# Reading a nanobody interface through its mutations

The target is deoxyguanosine triphosphohydrolase inhibitor: MGRLYSGNLAAYKSALEGLEVLGCNVKITHEVVTERRVRAINIEVSMMTSGDMMGKESFMHYDDDVLFNTCTAWMRGLAEAISSWK

The starting binder is a nanobody (VHH): EVQLLESGGGEVQPGGSLRLSCAASGFTISSNPVSWYRQAPGKQREWVSTIFRDGDGLYAESVKGRFTISRDNAKNTLYLQMSSLRAEDTAVYYCAKLGYSSSPRRRGFLWYWGQGTLVTVKP

Predicted structure:
């Protein structure tokens, strides 16, 4: 059984897949900052064909639901920006 | 030429409100997602909010419920309404848009940024 609640995990995976469908490579690393008892998630998104850095963001929170929901929202926003440029 | 110009920053007391504006030219804001970012002194630039083409807004959890992103399509202007301001909201605020250049010298995706507008929440 995963560490994420099923609803949060599904949305997170969907946002990640949305970026991959757009041709992005998504690099994600996790850290635990033991002094503060928080988790950090670092997300780097690049375009596979060109290597262009599409976005790079770090998120930190002690509540995993808040953490993953914020990551999900950011990835969804980035996917929208990539798909709609003029 | 894509251009973004922020305004509306200033000094405010804790608990106060400000509305930031971002005048856009060179593209139609209703056809493009547009974002707010901020950079506090000594920190990396961080994402704040994005408005989708359909008008829905997304927010970083730290500002959710206090900030509202919106736009006026007739004026081609993006807004960020900030309320319940805290000292931690002190930063230079930028509007930003992902774009694409087909120029032979600079081909590819790139971010267009405004010059920023300073928001200071007094201690």
């Amino acid at each position: 059984m995963g560490r994420l609640y099923s609803g949060n995990l599904a949305a997170y995976k969907s946002a990640l897949e949305g970026l991959e469908v757009l041709g992005c490579n998504v690099k994600i690393t996790h850290e635990v900052v033991t002094e503060r008892r928080v988790r950090a998630i670092n997300i780097e998104v690049s375009m596979m064909t060109s290597g262009d850095m599409m976005g790079k963001e770090s998120f930190m929170h002690y509540d995993d639901d808040v953490l993953f929901n914020t990551c999900t929202a950011w990835m969804r926003g980035l996917a929208e920006a990539i798909s709609s440029w003029k | 030429e894509v251009q973004l110009l922020e305004s509306g920053g200033g000094e405010v007391q804790p608990g106060g409100s400000l509305r930031l504006s971002c005048a856009a030219s060179g593209f139609t804001i209703s056809s493009n997602p547009v974002s707010w970012y901020r950079q506090a002194p000594g920190k990396q630039r961080e994402w704040v909010s994005t408005i989708f083409r359909d008008g829905d807004g997304l927010y970083a959890e730290s500002v959710k419920g206090r900030f509202t992103i919106s736009r006026d399509n007739a004026k081609n202007t993006l807004y960020l309404q900030m309320s319940s301001l805290r000292a931690e909201d002190t930063a230079v605020y930028y509007c930003a848009k992902l774009g694409y250049s087909s120029s032979p010298r600079r081909r590819g995706f790139l971010w267009y940024w405004g010059q920023g507008t300073l928001v200071t929440v007094k201690p």

The site combines a helical face of the target, including A73, L78, E80, A81, I82 and S84, with strand residues such as M47, M54 and E57 and loop residues such as D52 and W85. Numbering runs sequentially along each chain, without an antibody scheme.

All structures and effects on binding here are computed, and none has been tested in the lab. Each step mutates the parent, the best nanobody so far, which is replaced only when a variant comes out ahead.

## 1. What does F52->K do in CDR2?

The binder's F52 lies against target R76, G77 and E80. With lysine, the design comes out behind in the prediction and has no reliable placement. Lysine could pair with E80, but it may lose packing and be repelled by R76.

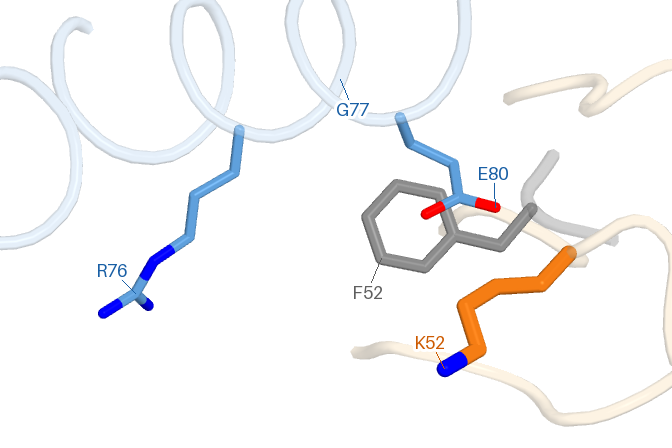
F52->K beside target R76, G77 and E80, with the old side chain gray, the new one orange and target residues blue. The close-ups each come from a single predicted structure, whose polar contacts are dashed; the text goes by what most predictions agree on, which may be fewer bonds.

## 2. How does P33->L fare in CDR1?

P33 rests on target E80, A81 and S84. The prediction puts leucine behind, leaving its contacts uncertain. Compact proline may fit the helix better or help shape the loop.

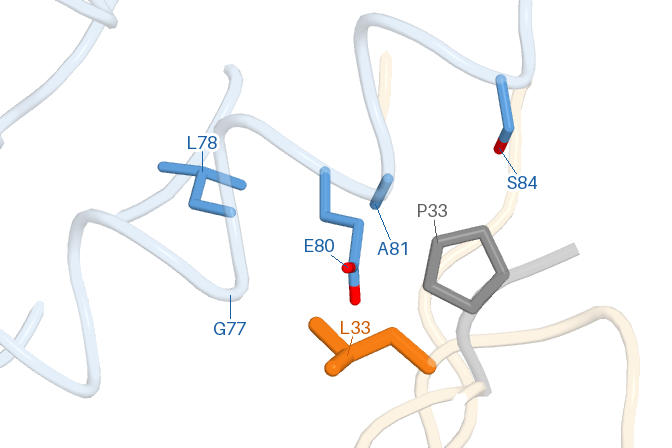
P33->L near target E80, A81 and S84.

## 3. What happens with Y100->R in CDR3?

Y100 leans on target W85. Arginine comes out behind in the prediction. No dependable pose emerges, but an aromatic ring plausibly suits that tryptophan better than a flexible, charged chain.

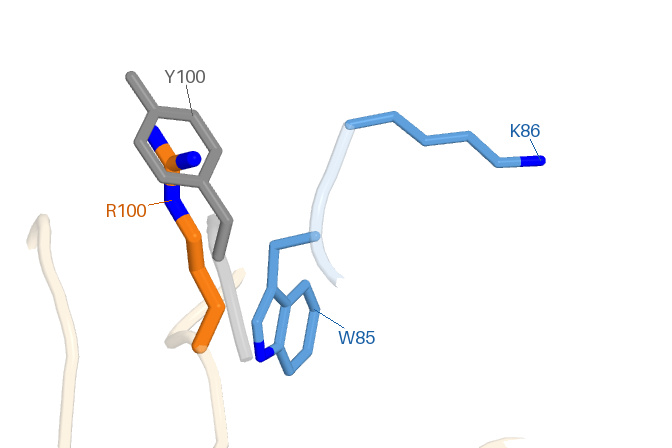
Y100->R beside target W85 and K86.

## 4. What does the hydroxyl of F109->Y change?

F109, in CDR3, touches target M47, M54 and W85 and makes a backbone hydrogen bond to target D52. Tyrosine falls behind in the prediction. Its position is unclear, though burying a hydroxyl among these nonpolar side chains could be costly.

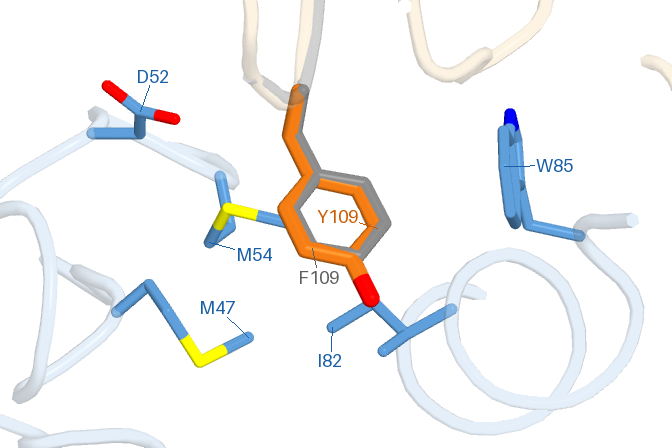
F109->Y among target M47, D52, M54 and W85.

## 5. And F109->L?

Leucine replaces the same ring against target M47, M54 and W85. This variant ends up behind in the prediction, without a settled pose. Being hydrophobic is apparently not enough, and size or flatness may matter too.

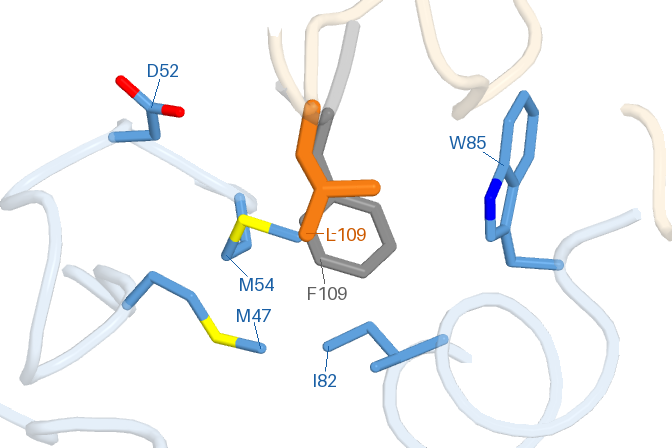
F109->L among target M47, M54, I82 and W85.

## 6. How do F52->L + L58->Y work together?

In CDR2, F52 covers target R76, G77 and E80, while L58 meets target A73 and R76. The pair comes out ahead in the prediction and becomes the parent.

L52 keeps only the E80 contact, and Y58 still meets A73 and R76. A ring may sit more comfortably at 58 than at 52, but neither mutation can be credited alone.

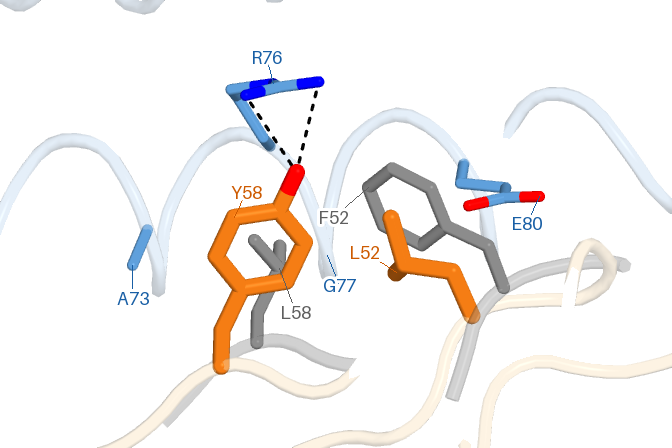
F52->L + L58->Y along target A73, R76, G77 and E80.

## 7. Where does F109->M land?

In the new parent, F109 nestles against target M47, D52, M54 and W85. Methionine lands far behind in the prediction and cannot be placed with confidence. Its flexible chain probably substitutes poorly for a broad, rigid ring.

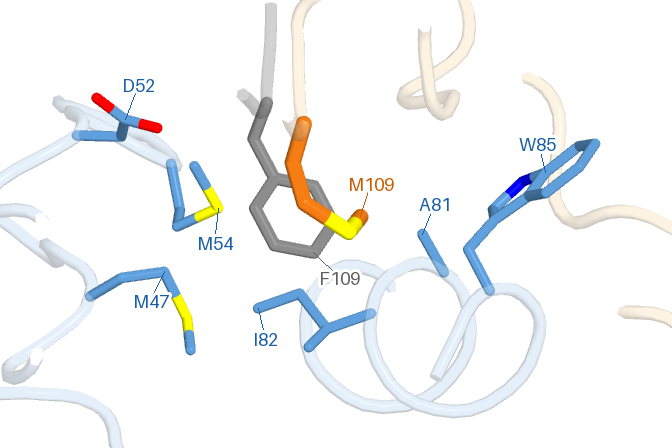
F109->M near target M47, D52, M54 and W85.

## 8. What about F109->H?

A smaller, polar ring now replaces the phenylalanine touching target M47, D52, M54 and W85. The design comes out behind in the prediction.

H109 keeps the backbone bond and adds a hydrogen bond to D52, but loses M47. The binder's L98 also loses target M54 and I82. The new bond seems not to repay the lost packing.

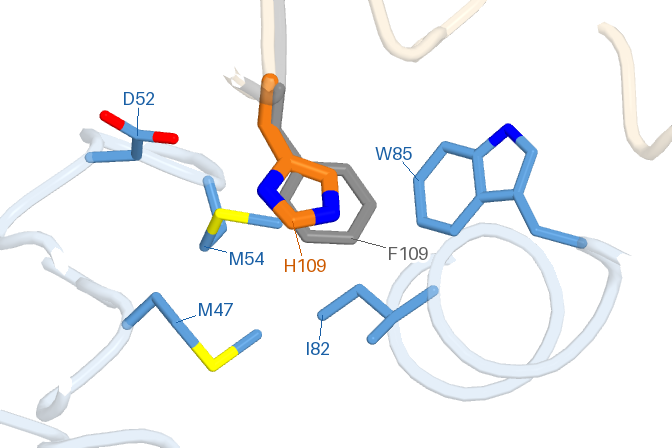
F109->H beside target M47, D52, M54 and W85.

## 9. How does F109->W compare?

This mutation enlarges the ring lying against target M47, D52, M54 and W85. Tryptophan comes out far ahead in the prediction and is carried forward.

W109 retains those contacts and the backbone bond while reaching target A81 and I82. Its broad indole likely fills the space between strand and helix more completely. That appears to outweigh losses elsewhere, as binder W47 leaves target A73 and binder L98 leaves I82.

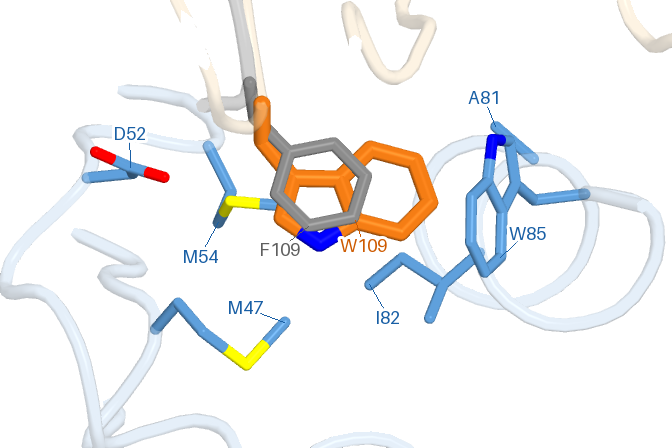
F109->W among target M47, D52, M54, A81, I82 and W85.

## 10. What does Y100->R do in this parent?

With W109 in place, Y100 still rests against target W85. Arginine again comes out behind in the prediction. It does touch W85, suggesting that the kind of contact matters, with a ring the better partner.

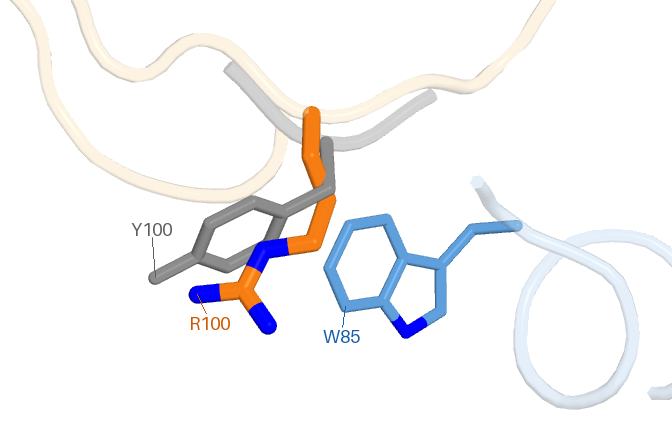
Y100->R next to target W85.

## 11. What follows from D56->E?

D56, in CDR2, has no consistent contact with the target. The variant comes out about level in the prediction, so the parent stays. Glutamate keeps the charge and also finds no steady partner, which probably explains the tie.

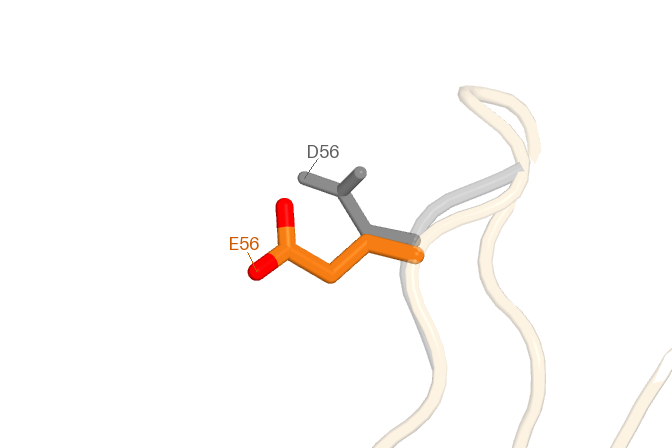
D56->E, with no target residue close enough to draw.

## 12. What is the effect of L98->Y + Y100->M?

In CDR3, L98 touches target M54 and A81, and Y100 touches target W85. Together the mutations fall far behind in the prediction, with no trustworthy pose. Crowding at 98, loss of the ring at 100, or both could be responsible.

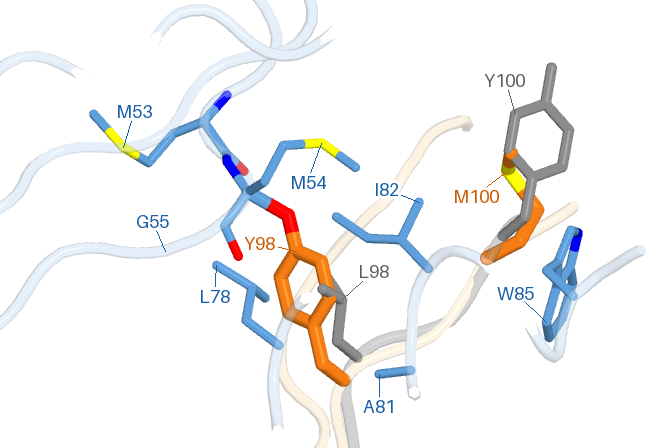
L98->Y + Y100->M near target M54, A81 and W85.

## 13. How about L98->Q + Y100->L?

The same contacts are in play: L98 with target M54 and A81, and Y100 with target W85. This pair also finishes far behind in the prediction, its contacts unresolved. A polar amide may suit the nonpolar patch poorly, but its effect cannot be separated from that of removing the tyrosine.

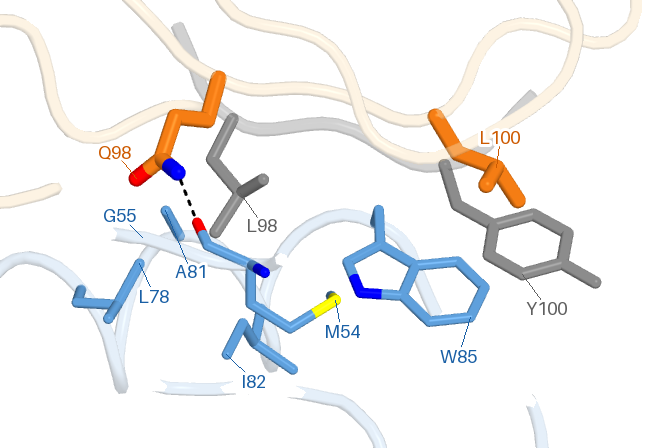
L98->Q + Y100->L near target M54, A81 and W85.

## 14. What does L98->W do alone?

Only the leucine against target M54 and A81 changes here. The prediction places tryptophan far behind. No clear pose shows why, but with W109 already touching both residues, there may be no room for another large ring.

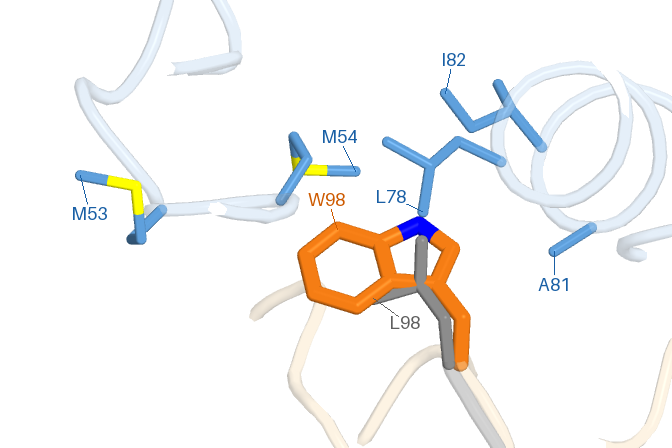
L98->W laid onto the parent's pose, near target M54, L78 and A81.

## 15. What comes of W111->G?

W111, in CDR3, hydrogen-bonds to the backbone of target M54 and lies against target L78. Glycine comes out far behind in the prediction, and the complex is poorly defined. Removing the side chain presumably sacrifices both interactions and may loosen the loop.

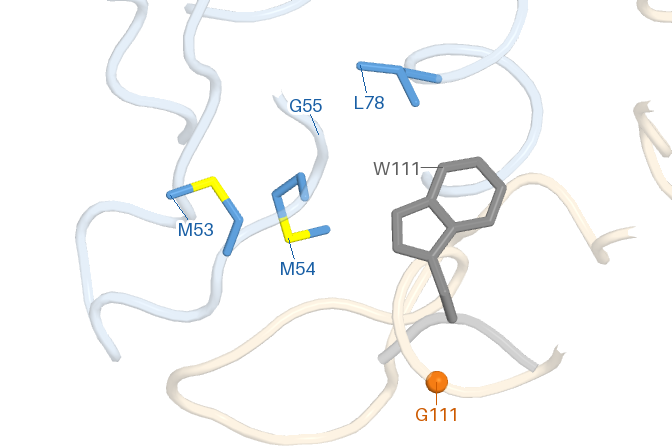
W111->G laid onto the parent's pose, near target M54 and L78.

## 16. How does the charge swap R53->E play out?

R53, in CDR2, forms a salt bridge and a backbone hydrogen bond with target E80, and packs against both it and target S84. Glutamate drops far behind in the prediction.

E53 keeps the backbone bond and hydrogen-bonds to S84, but puts a negative charge beside E80. Turning attraction into repulsion is the likely cost.

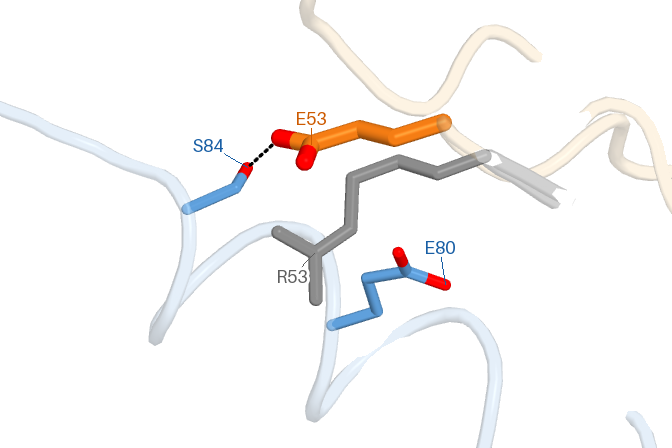
R53->E facing target E80 and S84.

## 17. Where does R53->Y + L98->K leave the design?

R53 pairs with target E80, while L98 sits on target M54 and A81. The double mutant is far behind in the prediction, with no convincing placement. Tyrosine cannot form the salt bridge and lysine brings charge to a nonpolar patch, so either could contribute.

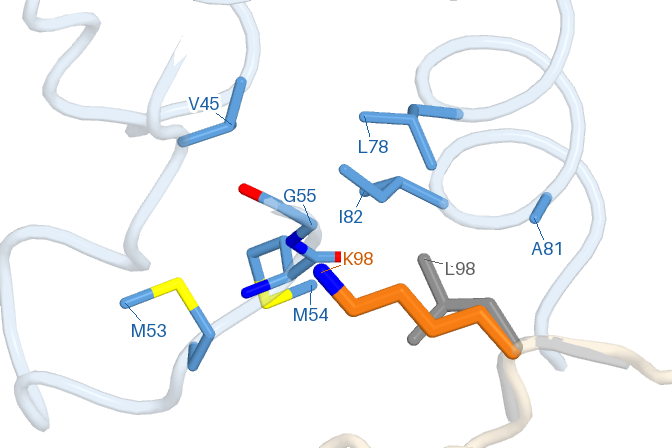
L98->K from this variant laid onto the parent's pose, near target M54, L78 and A81.

## 18. What changes with W111->F?

W111 supplies a hydrogen bond to the target's M54 backbone and a contact with target L78. Phenylalanine comes out far behind in the prediction.

F111 touches both residues, and binder L98 gains a contact with L78, but the hydrogen bond is gone. Since packing persists, the indole NH looks like the important missing piece.

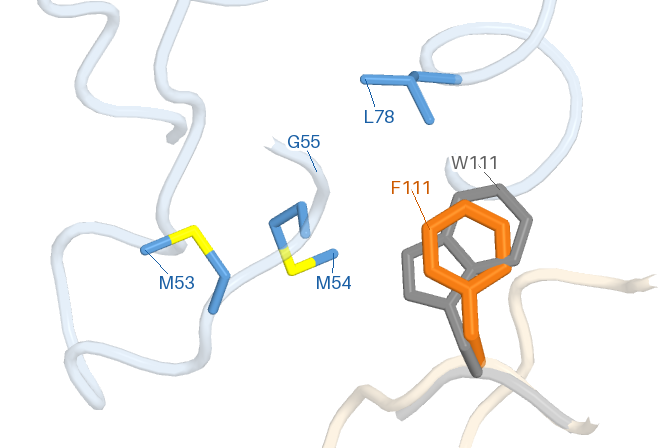
W111->F beside target M54 and L78.

## 19. How does N32->E fare?

N32, in CDR1, only grazes target S84. Glutamate comes out ahead in the prediction and is kept. It too just brushes S84, so the contacts do not explain the gain.

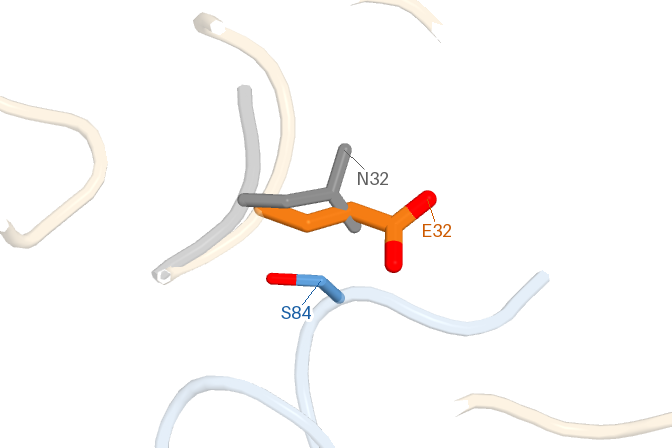
N32->E near target S84.

## What does this target want from a binder?

The best design overall carries N32->E + F52->L + L58->Y + F109->W. It comes out far ahead of the start in the prediction, with a confidently modeled interface.

Its sequence is: EVQLLESGGGEVQPGGSLRLSCAASGFTISSEPVSWYRQAPGKQREWVSTILRDGDGYYAESVKGRFTISRDNAKNTLYLQMSSLRAEDTAVYYCAKLGYSSSPRRRGWLWYWGQGTLVTVKP

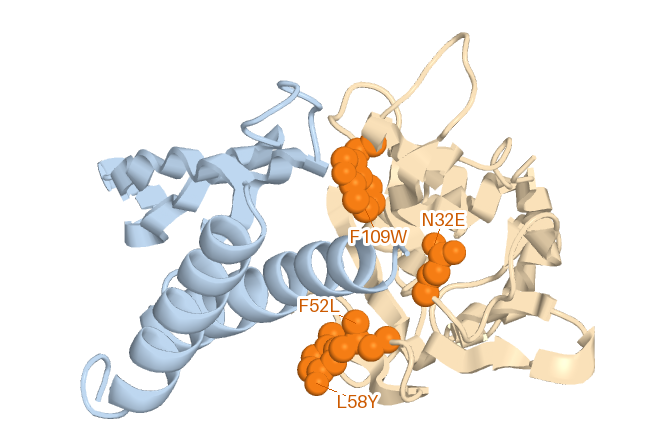
The final complex, with the target pale blue, the binder pale orange and side chains that differ from the start as orange spheres.

The predictions favor a CDR3 closely fitted to the nonpolar surface around target M54. At 109 they prefer tryptophan, broad enough to span target M47, M54, A81, I82 and W85. At 111 they also prefer tryptophan, apparently because it can both pack and donate a hydrogen bond to the target backbone. Leucine at 98 and tyrosine at 100 complete this patch.

Along the helix, the favored binder has a positive R53 opposite target E80, a compact P33, and the combination of L52 and Y58. E32 is favored for reasons that remain unclear. Unvaried framework residues extend the modeled interface: Y37 hydrogen-bonds to target W74, W47 meets target E57, F59 and W74, and E61 touches target H61 and V66.

The predictions argue against negative charge at 53, lysine at 52, leucine at 33, arginine at 100 and smaller side chains at 109 or 111. Extra bulk at 98 is also disfavored, and polarity there may be, though that evidence comes only from paired mutations.